Fitting a nanobody to a PIN domain-containing protein

A proline sits in a loop of the target, a PIN domain-containing protein from Gammaproteobacteria, offering its small nonpolar ring to a binder. The rest of the site is largely helical and mixes aliphatic, aromatic and charged side chains. The binder is a nanobody of 125 residues. Every structure and outcome here is computed, and none has been checked by experiment.

Target sequence: MIHFDTNALIALPHWARAGHPLVKRVVQGEAAAVCAAVWYEYLLGPLADGESELAHAFLSGRVEPMLEEDAVLGAELFNAAGRRRTLRTDALIAAAAIRAGADFVTLNVTDFQPFVVHGLRLVPASLA

Starting nanobody: QVQLVETGGGLVQAGGSLRLSCAASGRIHSYLVMAWFRQAPGTEREFVALIYIDGDTEYADSVKGRFVISRDNDKNMAYLQMNSLKSEDTAIYYCGAAPSSSGLSSPLESEYDYWGQGTQVTVSS

Backbone model:
Amino acid sequence: MIHFDTNALIALPHWARAGHPLVKRVVQGEAAAVCAAVWYEYLLGPLADGESELAHAFLSGRVEPMLEEDAVLGAELFNAAGRRRTLRTDALIAAAAIRAGADFVTLNVTDFQPFVVHGLRLVPASLA
Amino acid sequence: QVQLVETGGGLVQAGGSLRLSCAASGRIHSYLVMAWFRQAPGTEREFVALIYIDGDTEYADSVKGRFVISRDNDKNMAYLQMNSLKSEDTAIYYCGAAPSSSGLSSPLESEYDYWGQGTQVTVSS
Repeated sequence: MIHFDTNALIALPHWARAGHPLVKRVVQGEAAAVCAAVWYEYLLGPLADGESELAHAFLSGRVEPMLEEDAVLGAELFNAAGRRRTLRTDALIAAAAIRAGADFVTLNVTDFQPFVVHGLRLVPASLA
Repeated sequence: QVQLVETGGGLVQAGGSLRLSCAASGRIHSYLVMAWFRQAPGTEREFVALIYIDGDTEYADSVKGRFVISRDNDKNMAYLQMNSLKSEDTAIYYCGAAPSSSGLSSPLESEYDYWGQGTQVTVSS
């Protein structure tokens, strides 16, 4: 299972053209998903006509609901990371990825790094 | 409404440097690709440089080694550091942005949905 952050979801067309390893994993059958908070941020746009439908198809419609347990864990992550306002949404996104047991991909590794000690599995966004 | 605003243009002597900035206003989401194009009088817009959201870049051959493109995704900003400027770099510089890429070649002007008004760069000899 791979969970995408908003900026990684935006990068997918470029990664697909480049043969990115994470795109290959999904094409070979690994599940790809986002949480609803990521999907909301993505839909705020701007988006080209048909772009959201393509992203939705790539995910096979896996837009995971936010659950009460995500709120509980997300608050714990936010508080443990020093209560920085910029991490409010990131902590919720991380909580959903942890619940899913997913590999999490983001272009903003610095903001998600504090959550790794709490079970977030960060994977590289760039080719090695 | 998406608005792109270029700043940092001006008059500079040959061999000098300028840094252009492009601010994308509106929503805080990043664009897949941001680019600089330029247009001298009586010509079509010419590709200069592009940068993807993940930091990958491409340059026109005429500016490689002299110009450096960068971006700040959190601020929706793109920058063009122009070094070793030549008189042939004199042009209006336009910032372009695309929220997604569906084209095979992003150096093409037609691949960009949003444009700024441009900033004049004049290089005196």

Positions count sequentially along each chain, without an antibody numbering scheme. At the start, the binder's CDR1 loop reaches both the target's proline, P46, and its helical I10 and A11. CDR2 meets target H14, W15 and L107, while CDR3 meets P46, L47 and E51. Each step makes substitutions in the running best nanobody and is compared with it.

Step 1. Is predicted binding preserved, improved or reduced following P99W? Result: Reduced. In CDR3, P99 rests against target P46 and L47, whereas the tryptophan variant cannot be placed on the target with confidence. A compact ring that stiffens the backbone probably suits this spot better than a bulky indole. The starting design stays.

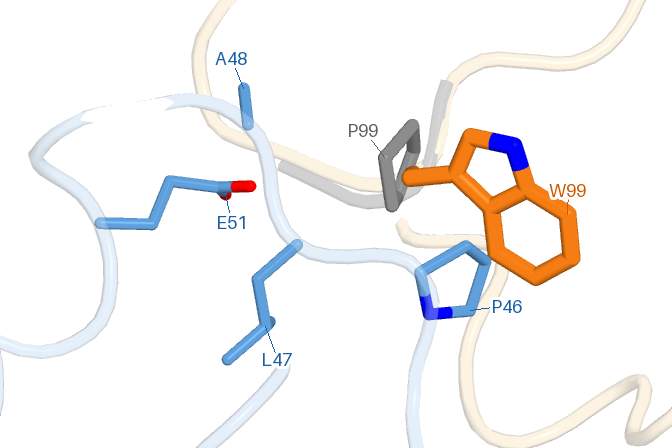
P99W beside target P46, L47, A48 and E51, with the old side chain in gray, the new one in orange and target residues in blue. In every panel, a dashed line is a polar contact in that particular model; the text counts only contacts that most of the models share.

Step 2. Would the L32R/D54K variant be a stronger or a weaker candidate? Result: Much weaker, the prediction says. L32 in CDR1 covers target I10 and A11, and D54 in CDR2 hydrogen-bonds to target W15 and touches L107. The variant has no reliable pose. Putting a charge on a nonpolar patch could be responsible, as could losing a hydrogen-bond acceptor. Neither substitution is kept.

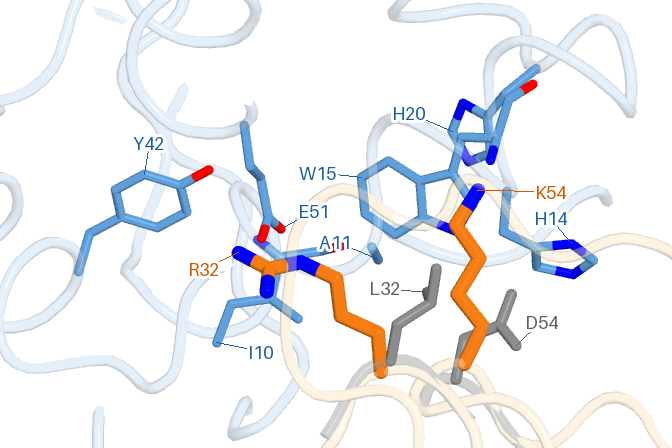
L32R/D54K laid onto the earlier design's pose, near target I10, A11, H14 and W15.

Step 3. What is the computed binding outcome of Y31F/I53W? Result: A large reduction. Y31 in CDR1 lies against target P46, and I53 in CDR2 nestles among target N7, I10, A11 and L107. After the change, the binder's position is uncertain. Phenylalanine removes only a hydroxyl, so tryptophan crowding the isoleucine's niche is the likelier cause, though the pair cannot prove it. Both are dropped.

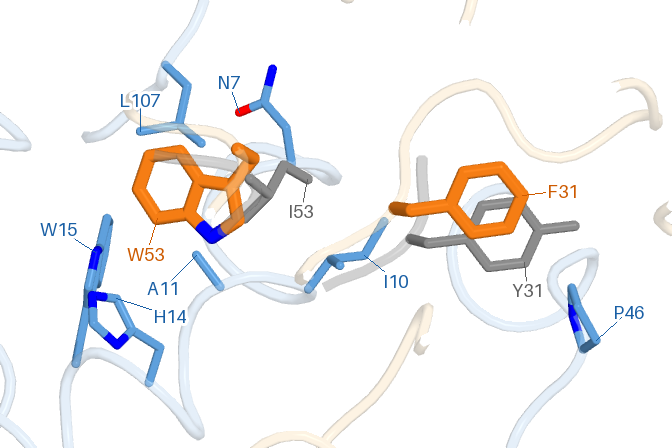
Y31F/I53W with target N7, I10, A11, P46 and L107.

Step 4. Would H29K/D54G likely compromise the binder's hold on the target? Result: Yes, severely, according to the model. H29 in CDR1 hydrogen-bonds to the backbone of target E41 and leans on G45, and no dependable complex emerges for the variant. Flexible lysine may be a poor stand-in for the flat ring, while glycine removes the side chain that bonds to target W15. Either could matter, and both are discarded.

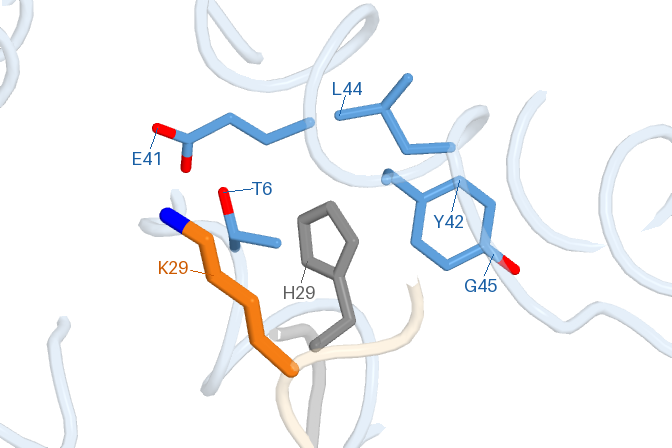
H29K laid onto the earlier design's pose, beside target T6, E41, Y42, L44 and G45.

Step 5. Does S106D compromise predicted binding relative to the running best? Result: No, it roughly matches it. Neither serine nor aspartate at this CDR3 position makes lasting contact with the target, which fits the lack of effect. The starting design remains in place.

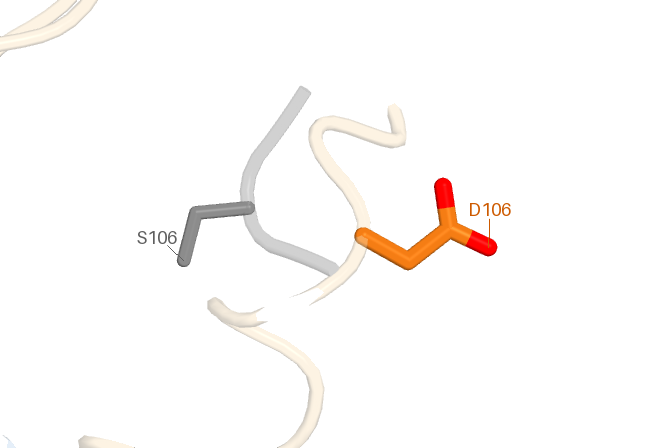
S106D, with no target residue close enough to be drawn.

Step 6. Is modelled binding preserved, improved or reduced after I28A/L104G? Result: Improved. Neither original residue touches the target steadily. Now A28 in CDR1 sits against target L44, and its backbone hydrogen-bonds to that of target G45, while G104 in CDR3 makes no steady contact. Target P46 gains binder R27 as a partner but loses Y31, P99 and Y114. The smaller alanine may let CDR1 settle closer, although the glycine could also contribute. This becomes the running best.

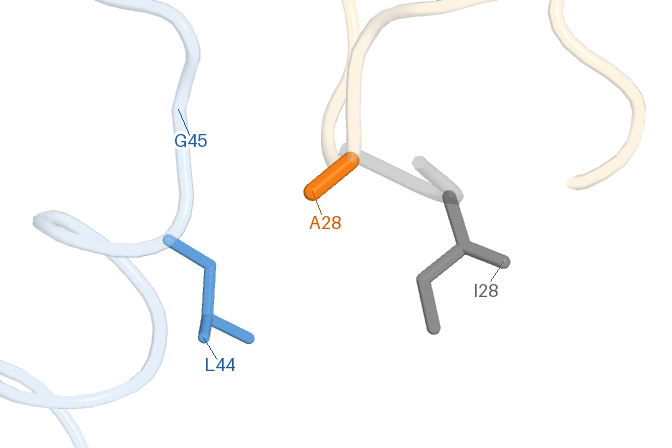
I28A beside target L44 and G45.

Step 7. Would D56T/S106D make a stronger or a weaker candidate? Result: Neither; the predictions are about equal. In CDR2, D56 hydrogen-bonds to target H14, whereas threonine simply rests against that ring. Position 106 still has no steady partner, but binder S101 gains a backbone hydrogen bond with target R17. These exchanges may balance out, and the pair is not adopted.

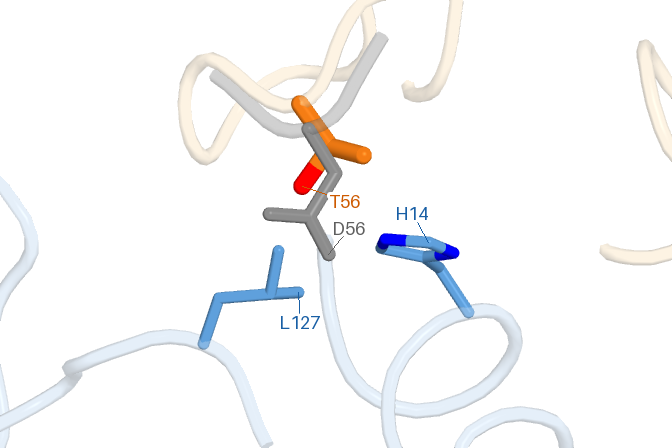
D56T beside target H14 and L127.

Step 8. What is the predicted outcome of S30G/S106D? Result: An improvement. Position 30 in CDR1 only grazes target I10 before and after, and D106 has no steady contact. The changes appear nearby: binder R27 reaches target G45, H29 exchanges target I10 for T6 and E41, and A28 lets go of target L44 and G45. Glycine may free the loop to rearrange, a reading supported but not proved by the earlier neutrality of S106D. Both substitutions carry forward.

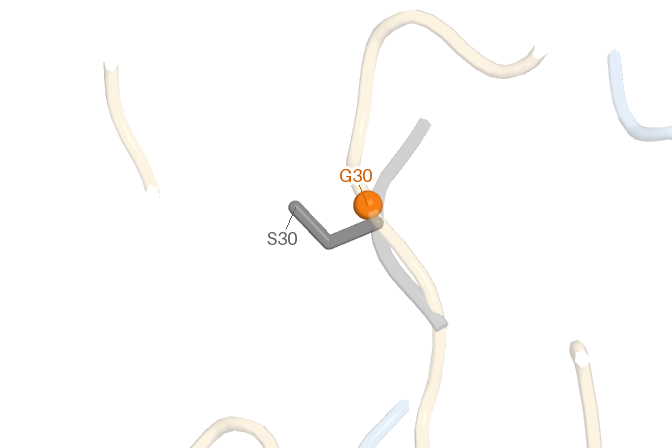
S30G, with no target residue near enough to be drawn.

Step 9. Would P107R likely loosen the binder's hold? Result: Unlikely; the hold is predicted to tighten. Neither residue at this CDR3 position touches the target steadily, so contacts do not explain the gain. Removing the proline might let the loop change shape. The variant becomes the running best.

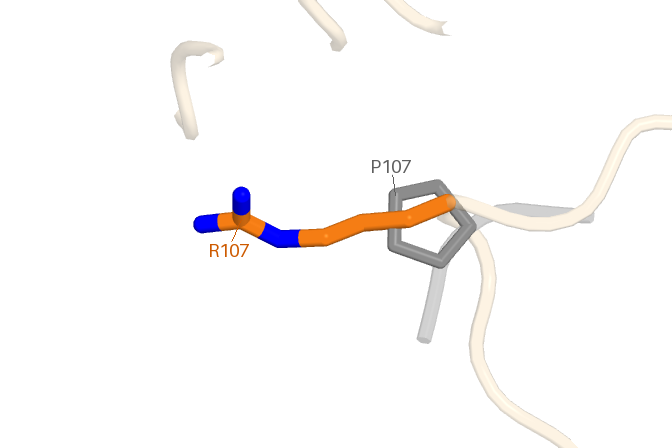
P107R, with no target residue within drawing range.

Step 10. Does P99V/D106G compromise computed binding relative to the running best? Result: Yes, it does. In the current running best, binder D106 forms a salt bridge with target R17, which glycine cannot make. Valine keeps the contact that P99 now has with target A48, but binder L32 loses target P13. The missing charge pair is a plausible cause, though proline's rigidity goes too. Neither substitution is retained.

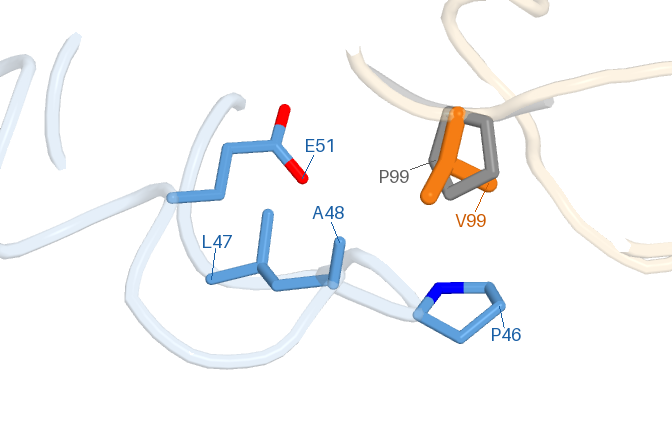
P99V beside target P46, L47, A48 and E51.

Step 11. Is predicted binding preserved, improved or reduced with V33L/D56T? Result: Improved. Position 33 in CDR1 has no steady target contact as valine or leucine. T56 keeps the aspartate's packing against target H14 without its hydrogen bond, so the contacts offer no clear reason for the gain. Since D56T was part of a neutral pair earlier, leucine may be helping from within the nanobody. Both join the running best.

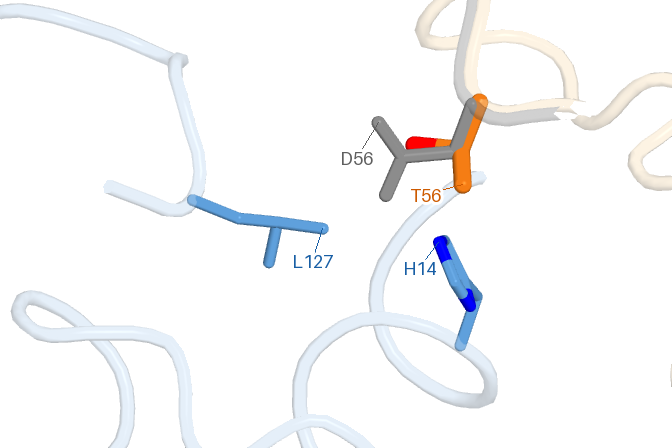
D56T with target H14 and L127.

Step 12. Would G30D/Y114F be a stronger or a weaker candidate? Result: Far weaker, by prediction. G30 in CDR1 brushes target I10 and Y114 in CDR3 lies on target P46, but the variant yields no trustworthy pose. Aspartate may burden the loop with bulk and charge where glycine and serine are accommodated, or the tyrosine's hydroxyl may matter. The running best is unchanged.

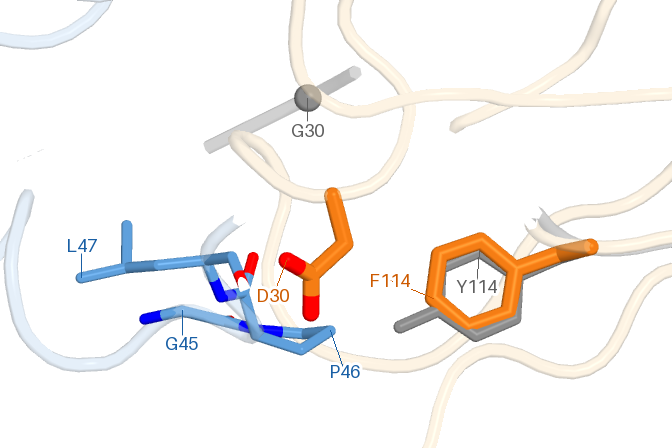
G30D/Y114F laid onto the earlier design's pose, near target G45, P46 and L47.

Step 13. What is the modelled outcome of S100I/S101G? Result: A steep reduction. In CDR3, isoleucine keeps the contact of S100 with target E51 and adds A48. However, the hydrogen bond from S101 to target R17 disappears, as does the one from the backbone of binder G104. Binder D74 also comes near target D111, a like charge. Extra nonpolar contact apparently cannot make up for these polar setbacks, and the pair is rejected.

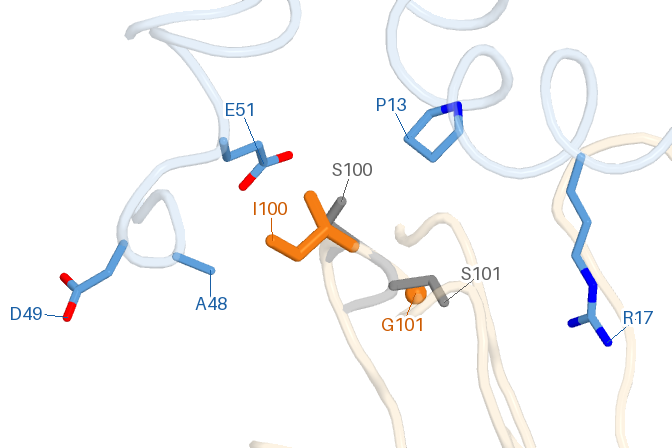
S100I/S101G with target P13, R17, A48, D49 and E51.

Step 14. Would Y31L/D106G likely compromise the binder's hold? Result: Yes, the predicted hold is much weaker. Y31 by now only skims target I10, and leucine merely skims P46. The salt bridge from D106 to target R17 is again lost. Binder R27 shifts its hydrogen bond from the backbone of target P46 to that of G45 and stops packing there, H29 leaves target T6, and P99 gains target P46. Two setbacks involving D106G point toward the salt bridge, though neither isolates it. Both substitutions are dropped.

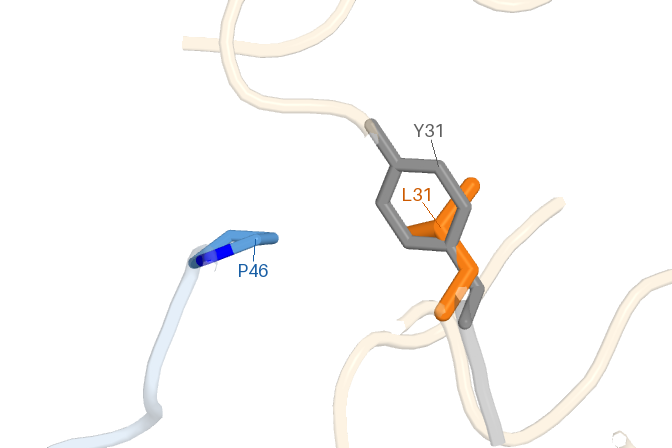
Y31L beside target P46.

Step 15. Does R27I/Y31F/E111D compromise predicted binding relative to the running best? Result: No, it improves on it. In CDR1, isoleucine keeps the packing of R27 on target P46 but gives up its G45 contact, its hydrogen bond to the P46 backbone and its salt bridge with target E51. F31 now rests on P46 too. Binder A28 regains target L44 and the backbone bond with G45, and H29 trades target E41 for I10. Position 111 in CDR3 has no steady contact either way. A snug nonpolar cover over the proline may outweigh the lost salt bridge, though no single substitution can be credited. All three are kept, which also strengthens the suspicion against I53W in step 3.

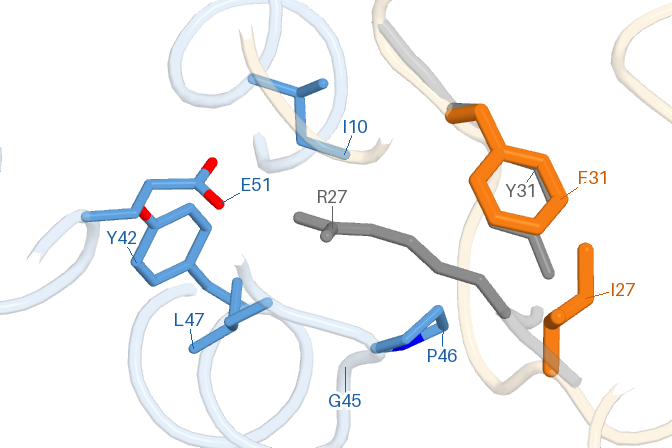
R27I/Y31F with target I10, Y42, G45, P46, L47 and E51.

That variant is the best overall, with a confidently modelled interface and far better predicted binding than the start. It carries R27I/I28A/S30G/Y31F/V33L/D56T/L104G/S106D/P107R/E111D.

Final nanobody: QVQLVETGGGLVQAGGSLRLSCAASGIAHGFLLMAWFRQAPGTEREFVALIYIDGTTEYADSVKGRFVISRDNDKNMAYLQMNSLKSEDTAIYYCGAAPSSSGGSDRLESDYDYWGQGTQVTVSS

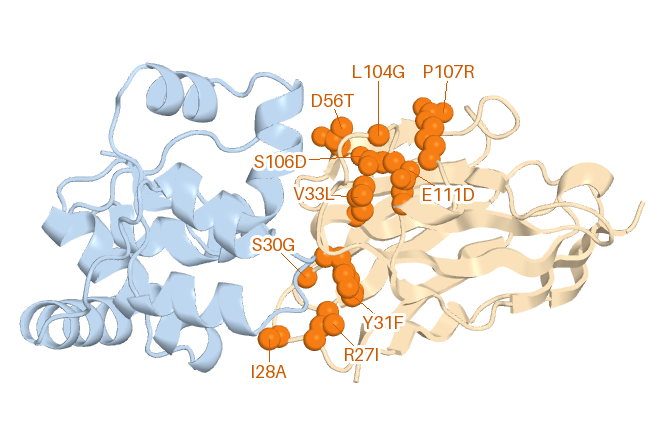
The whole final complex, with the target in pale blue, the binder in pale orange and side chains that differ from the start as orange spheres.

What does this target want from a binder? The predictions favor nonpolar and aromatic cover for target P46, supplied by binder V2, I27, F31, P99 and Y114. They favor small residues at binder positions 28 and 30, with A28 and H29 hydrogen-bonding to the target backbone around G45. The patch at target I10 and A11 suits the medium-sized aliphatic L32 and I53. Polar partners serve the rest: binder D54 for target W15, T56 for target H14 (hydrogen-bonded in the final model), and S101, the G104 backbone and D106 for target R17. Binder L33 and R107 belong to the favored design without any steady target contact.

The predictions disfavor tryptophan at binder position 99. On the less certain evidence of paired substitutions, they also argue against extra bulk at 53, charged side chains at 29, 30 or 32, replacing D54, and stripping target R17 of its polar partners.